Reading nanobody mutations at a site on R-spondin-2

This site on R-spondin-2 poses a mixed chemical problem. A binder has to cover exposed aromatic side chains, but next to them lie cysteine-rich strands and loops whose backbone groups need new hydrogen-bond partners once water is pushed away. The binder here is a nanobody. All structures and binding outcomes below are computed, and none has been checked by experiment.

Target sequence: ETGICKGCLSCSKDNGCSRCQQKLFFFLRREGMRQYGECLHSCPSGYYGHRAPDMNRCARCRIENCDSCFSKDFCTKCKVGFYLHRGRCFDECPDGFAPLDETMECVEGTHHHHHHHHHH

Starting nanobody: QVQLVESGGGLVQAGGSLRLSCTASGYTSGIYVMAWYRQAPGKERELVAAIMRSGNTGYADSVKGRFTISRDNTKNTVSLQMDSLKPEDTAVYYCNAMFRDPVTGGNYYFWGQGTQVTVSS

Modelled complex:
């Protein structure tokens, strides 16, 4: 078992996989004019693994202003110009948080009178 | 190859508290997100809380204000503090980790075996 039928419970030459082994994710891939199913251990960039009773799938991340996500409702990386806070992407950070352009995240705190000293 | 080991499940009366813990071992340097899911009998597995390496968190609406997720990146440990527990919180709780392949950008998911939480009235 090689190529597009790897990990499949059902497979055909014309359409690839139509059902996957329980632990794998079904992914519908498009290459040029061809569309076929694959069974993957990991979902490609821009997709998240959606577990469902009938079959696990790679589902497209559709969170607003989000480039990649962990799940339907939890973004992990926002588009440039947006900042991640609590799984969503905002053009401004909420009170008590500041934007960090290196990561596109809202980070807690300010640096008023703040020095990096470790104490508890 | 990542192993997730959960602990802290059990039986508790409504209004009580439990703390779940999950430690990742093996090849852990790529773990980007750690999370807790739960599955009650007859229901689909649902995301309860997630936390990124950076500390960014997210919660299901049904647990906001009652549950707190936290993470120790040096020990690759995630904890779920569950307060004000209700019978509706009864479920098997699963630890989940997402590894991001630095070359392909693909997301891999690893699961623990689950720990039972039972909240009696």
């Amino acid at each position: 078992e090689t190529g597009i039928c790897k990990g499949c419970l059902s497979c055909s030459k014309d359409n690839g996989c139509s059902r996957c082994q329980q632990k794998l994710f079904f992914f519908l891939r498009r290459e040029g004019m061809r569309q076929y199913g694959e069974c993957l251990h990991s979902c490609p960039s821009g997709y998240y693994g959606h577990r469902a009773p009938d079959m696990n799938r790679c589902a497209r991340c559709r969170i607003e202003n989000c480039d990649s996500c962990f799940s339907k409702d939890f973004c992990t990386k926002c588009k440039v110009g947006f900042y991640l806070h609590r799984g969503r992407c905002f053009d401004e950070c909420p009170d008590g948080f500041a934007p960090l352009d290196e990561t596109m995240e809202c980070v807690e705190g300010t640096h008023h009178h703040h020095h990096h000293h470790h104490h508890h | 190859q990542v192993q997730l080991v959960e602990s802290g499940g059990g039986l508790v009366q409504a209004g009580g508290s439990l703390r779940l813990s999950c430690t990742a071992s093996g090849y852990t340097s790529g773990i980007y997100v750690m999370a807790w899911y739960r599955q009650a009998p007859g229901k689909e597995r649902e995301l309860v809380a997630a936390i990124m390496r950076s500390g960014n968190t997210g919660y299901a609406d049904s647990v906001k204000g009652r549950f707190t997720i936290s993470r120790d990146n040096t020990k690759n440990t995630v904890s779920l503090q569950m307060d004000s527990l209700k019978p509706e919180d009864t479920a098997v709780y699963y630890c989940n980790a997402m590894f991001r392949d630095p070359v392909t950008g693909g997301n891999y998911y690893f699961w623990g075996q689950g720990t039972q939480v039972t909240v009696s009235s």

In the starting model, binder residues V33, A35, Y37, L47, A50, M98 and Y109 surround target F70. The binder's CDR2 loop reaches target F74, L84 and E105, while CDR3 runs alongside target H41 to G49. Each trial is built on, and compared with, the best design so far, which I call the baseline.

Trial 1 is N107Q, and the variant is predicted to bind the target far better. Both residues at this CDR3 position make a backbone-to-backbone hydrogen bond with target C43. Asparagine also bonds to the backbone of target Y47, whereas glutamine bonds to that of C69. The extra methylene plausibly lets the same amide reach a better partner. N107Q joins the baseline.

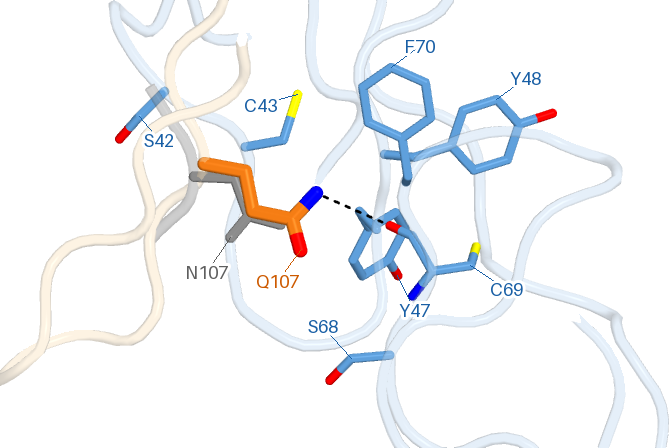
N107Q near target C43, Y47 and C69, with the old side chain gray, the new one orange and target residues blue. These views use one predicted model apiece and draw its polar contacts as dashes; only those that persist from model to model count as bonds in the text.

Carrying A50D/Y108G in trial 2, the binder forms a much weaker predicted interaction than the baseline. A50 in CDR2 sits against target F70 and F74, and Y108 in CDR3 against target H41 and S42. The variant cannot be placed reliably on the target. Burying a carboxylate between phenylalanines could be costly, as could removing a ring, but this trial cannot separate the two.

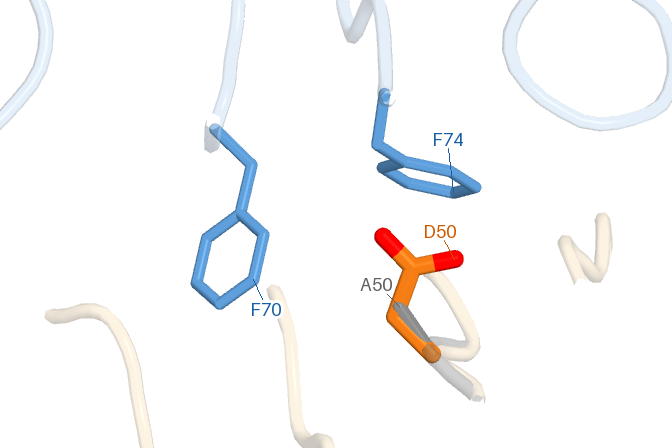
A50D laid onto the earlier design's pose, beside target F70 and F74.

For Q107T in trial 3, the computed binding call is a large loss. Glutamine bonds to the backbone of target C43 and C69, while the threonine variant has no dependable pose to compare. My inference is that a short, branched side chain cannot span the distance to C69.

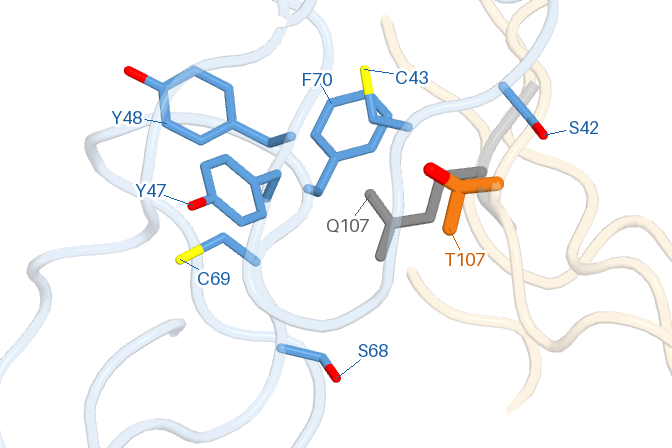
Q107T with target C43, Y47 and C69.

With G106V in place in trial 4, the binder is predicted to fall far below the baseline. G106 in CDR3 only grazes target S42 and C43, and the variant's placement is uncertain, so contacts explain little. Valine's branching may crowd this spot or disfavor the shape of the loop.

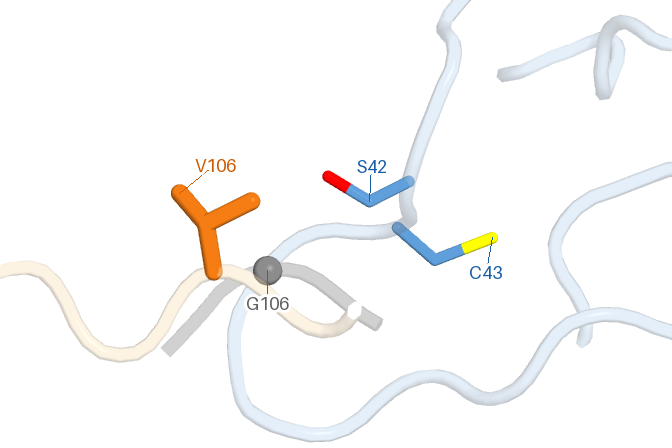
G106V beside target S42 and C43.

For R100W/Q107H in trial 5, predicted affinity falls sharply. In the baseline, R100 in CDR3 just brushes target S68 and T76, while Q107 bonds to target backbone. No trustworthy complex emerges for the variant. Given trial 3, I suspect the loss of glutamine, although the bulky tryptophan could contribute.

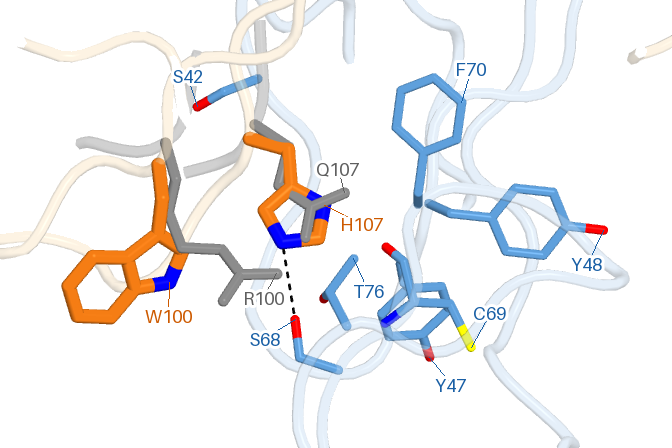
R100W and Q107H among target Y47, S68, C69 and T76.

Taken on its own in trial 6, Y109W is predicted to disfavor binding strongly. Y109 in CDR3 rests against target F25, G49 and F70 and hydrogen-bonds to the backbone of the latter two. The variant has no convincing pose. Tryptophan is larger and lacks the hydroxyl, so being aromatic is apparently not enough here.

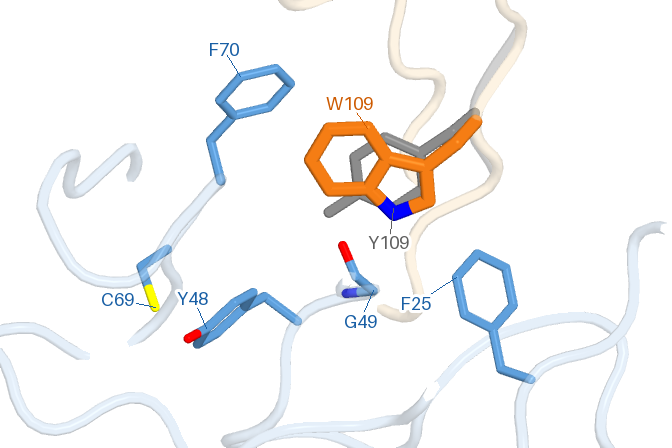
Y109W with target F25, G49 and F70.

Trial 7 is G105D/Y109V, which is expected to bind worse than the baseline. G105 in CDR3 skims target C43 and S45, whereas aspartate finds no lasting contact. Valine at 109 still touches target F25 but loses the packing and hydrogen bonds with G49 and F70. Binder Q107 also trades its backbone bond with target C43 for one with S42. The loss is smaller than with Y109W, perhaps because an undersized residue is easier to accommodate, though the share due to G105D is unknown.

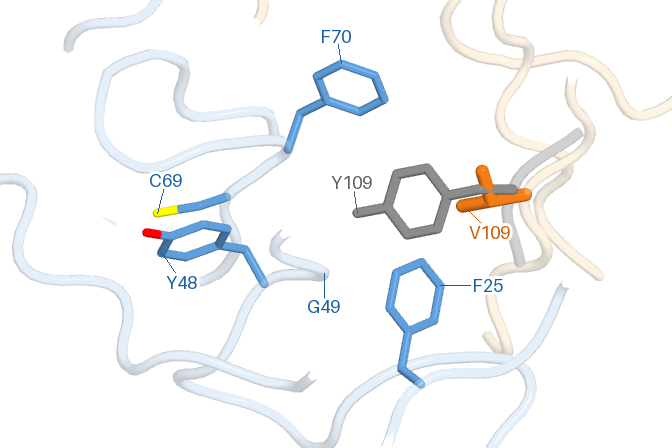
Y109V with target F25, G49 and F70.

Carrying Y32W in trial 8, the binder forms a modeled interaction that roughly matches the baseline. Tyrosine at this CDR1 position leans on target T76, and tryptophan makes only glancing contact with it. The larger ring seems to add nothing, and the mutation is not kept.

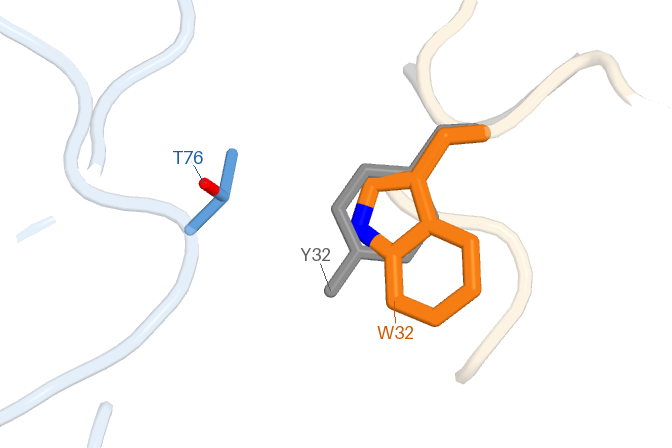
Y32W beside target T76.

The predicted call for N96Q/R100D in trial 9 is a large loss. Locally, both CDR3 mutations look attractive. Position 96 goes from a marginal contact to packing against target F70, and position 100 swaps its light contacts with target S68 and T76 for a salt bridge to K77. However, binder Y109 loses its hydrogen bond to the backbone of target F70. The new contacts may come at the price of a more valuable one, though neither mutation can be blamed alone.

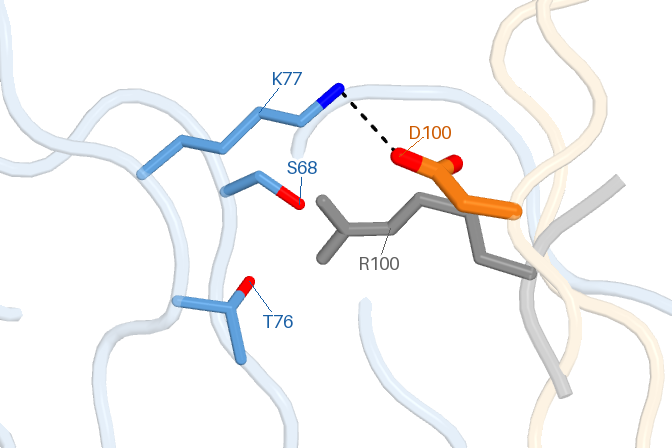
R100D with target S68, T76 and K77.

With T57N in place in trial 10, the binder is predicted to outbind the baseline. Threonine at this CDR2 position lies at the edge of contact with target F74, R86 and G87, and asparagine is similarly loose against F74 and R86. These contacts do not explain the gain. The baseline is now T57N/N107Q.

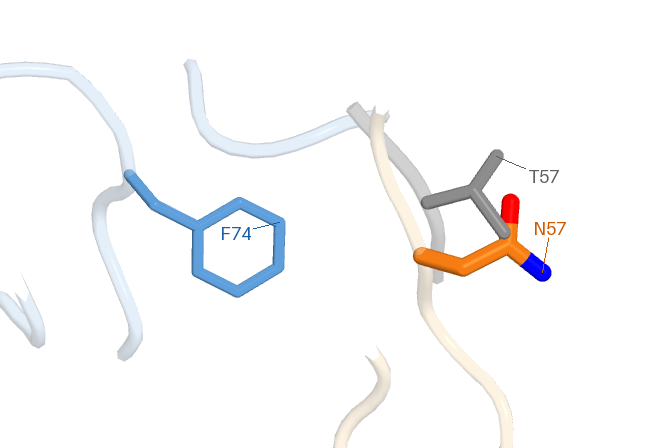
T57N beside target F74.

For R100I in trial 11, computed affinity stays about level. Arginine's faint contacts with target S68 and T76 give way to no persistent contact at all, and the baseline is unchanged. The arginine appears dispensable, which strengthens the suspicion of Q107H and N96Q in the earlier pairs without clearing tryptophan or aspartate at 100.

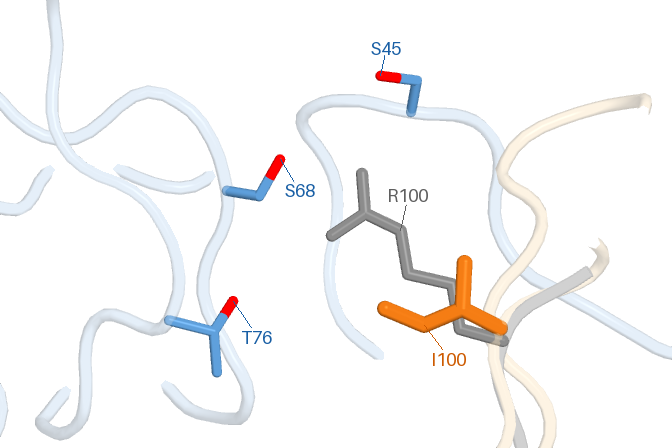
R100I with target S45, S68 and T76.

On its own in trial 12, Q107L strongly disfavors predicted binding. In the current baseline, Q107 hydrogen-bonds to the backbone of target Y47 as well as C69 and C43. Leucine makes none of these bonds and only brushes those residues, along with H41 and S42. A hydrocarbon side chain cannot satisfy polar backbone groups, which likely accounts for the loss.

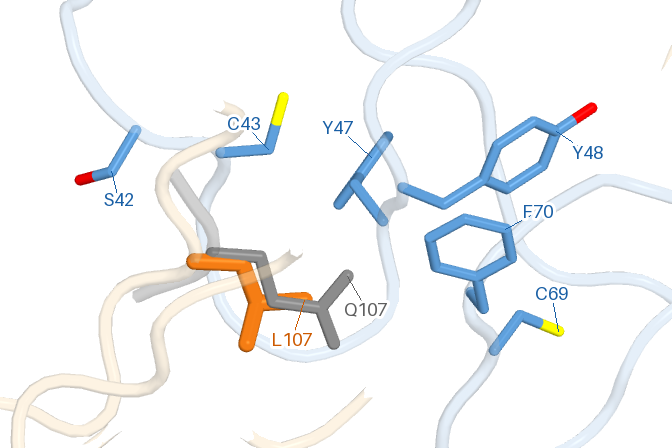
Q107L with target C43, Y47 and C69.

Trial 13 is Y109R, and the variant is expected to bind far worse. The tyrosine's contacts with target F25, G49 and F70 have no reliable counterpart, since the variant's pose is unresolved. Arginine can donate hydrogen bonds, but it would put a flexible, charged group between phenylalanines and near target R51, which is plausibly a poor match.

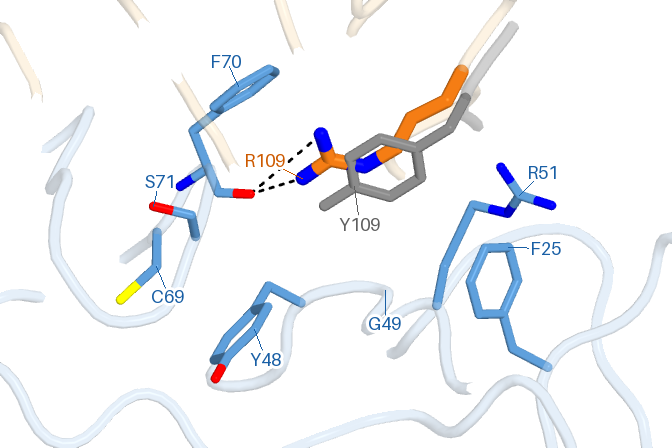
Y109R among target F25, G49, R51 and F70.

Carrying Y32L/G106N in trial 14, the binder forms a stronger predicted interaction than the baseline. Leucine preserves the tyrosine's packing against target T76. Asparagine extends the glycine's light contact with target S42 and C43 to P44 and S45. Neither mutation is tested alone, so the credit belongs to the pair. Position 106 evidently can take a side chain, and asparagine may suit it better than valine because it more readily adopts glycine-like backbone angles. Both mutations join the baseline.

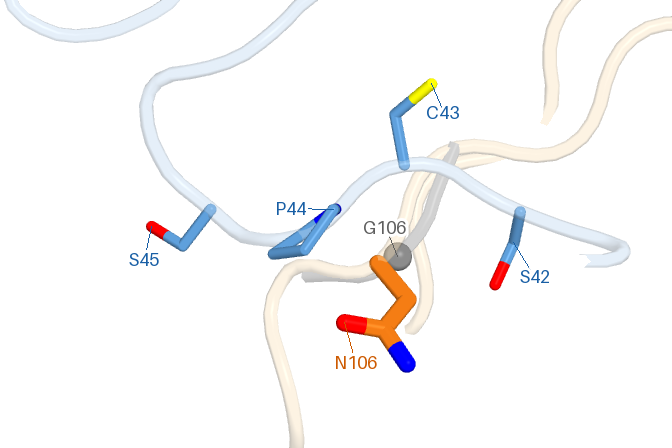
G106N alongside target S42, C43, P44 and S45.

For A35V in trial 15, the computed call is a large loss. Both alanine and valine at this CDR1 position touch target F70, but with valine present, binder A50 no longer does. Two extra methyl groups probably overfill a snug pocket and keep the ring from seating fully.

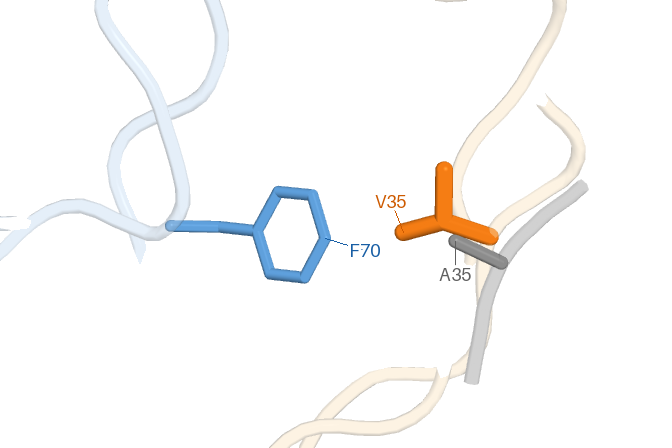
A35V beside target F70.

With R100Q/Q107T in trial 16, the binder is predicted to underperform the baseline by a wide margin. R100, which in this baseline hydrogen-bonds to target T76, becomes a glutamine that scarcely reaches S68. Threonine at 107 keeps the backbone pairing with target C43 and adds another bond to that residue, but loses the bonds to Y47 and C69. Binder L47 gains contact with target F70. The result agrees with trial 3 and again suggests that threonine is too short.

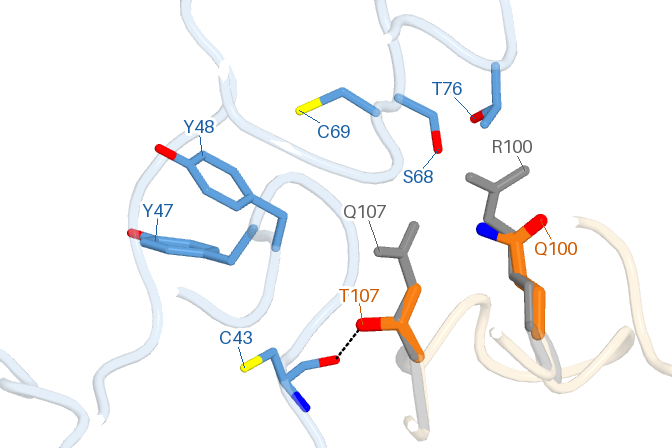
R100Q and Q107T among target C43, Y47, S68, C69 and T76.

For R100Q/Y108W in trial 17, expected affinity stays about level. Position 100 again exchanges its bond to target T76 for a slight contact with S68, while tryptophan covers target H41 and S42 where tyrosine covers only S42. The pair is not kept. Unless the two effects cancel, R100Q costs little, which points to Q107T as the main problem in trial 16.

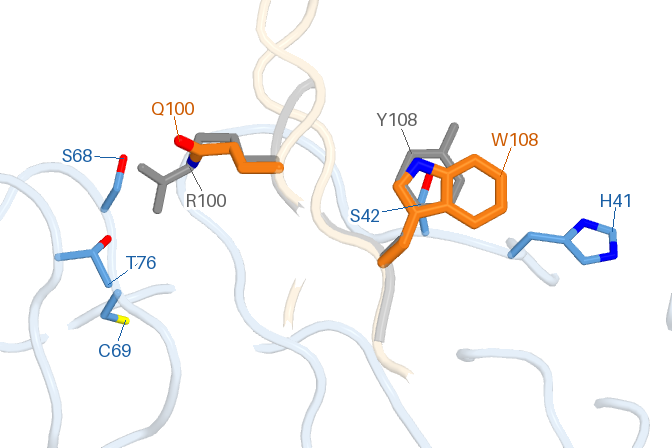
R100Q and Y108W with target H41, S42, S68 and T76.

Taken alone in trial 18, G58A is predicted to be roughly binding-neutral. Glycine at this CDR2 position hardly meets target F74 and R86, while alanine sits against both. There seems to be room for a methyl group but no clear reward, so the baseline keeps glycine.

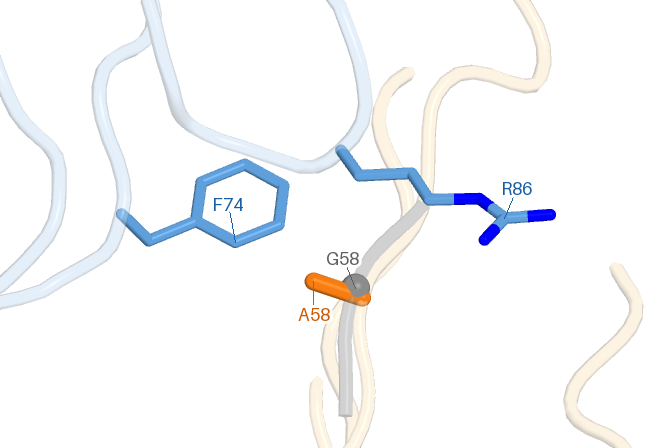
G58A beside target F74 and R86.

The best design overall carries Y32L/T57N/G106N/N107Q. It is predicted to bind far better than the starting nanobody, and its interface is modeled with confidence.

Final nanobody: QVQLVESGGGLVQAGGSLRLSCTASGYTSGILVMAWYRQAPGKERELVAAIMRSGNNGYADSVKGRFTISRDNTKNTVSLQMDSLKPEDTAVYYCNAMFRDPVTGNQYYFWGQGTQVTVSS

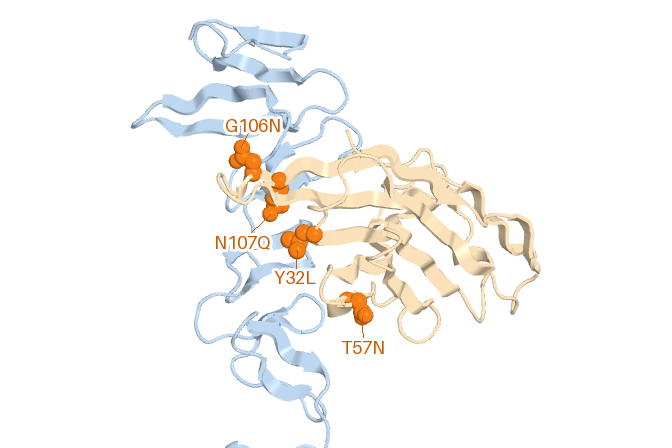
The whole final complex, with the target pale blue, the binder pale orange and side chains that differ from the start as orange spheres.

For this target, the predictions favor a close-fitting, largely nonpolar pocket around target F70, lined by binder V33, A35, Y37, A50, N96, M98 and Y109, together with hydrogen bonds from CDR3 to the target's backbone. Binder position 107 does best with glutamine, whose long neutral amide reaches target Y47 and C69. Position 109 does best with tyrosine, which supplies both a ring and a hydroxyl, and position 35 prefers alanine to valine. Around that core, the models favor asparagine at binder position 57 and the combination of L32 with N106, while positions 32, 58, 100 and 108 tolerate some variation.

The predictions argue against shortening the side chain at 107 or making it nonpolar, replacing Y109, or putting valine at 35 or 106. Charge at 50 and extra length at 96 are also suspect, although each is seen only in a pair. An added contact, even a salt bridge, brings no predicted benefit in the variants that also disturb the packing around target F70 or the hydrogen bonds from binder Q107 and Y109.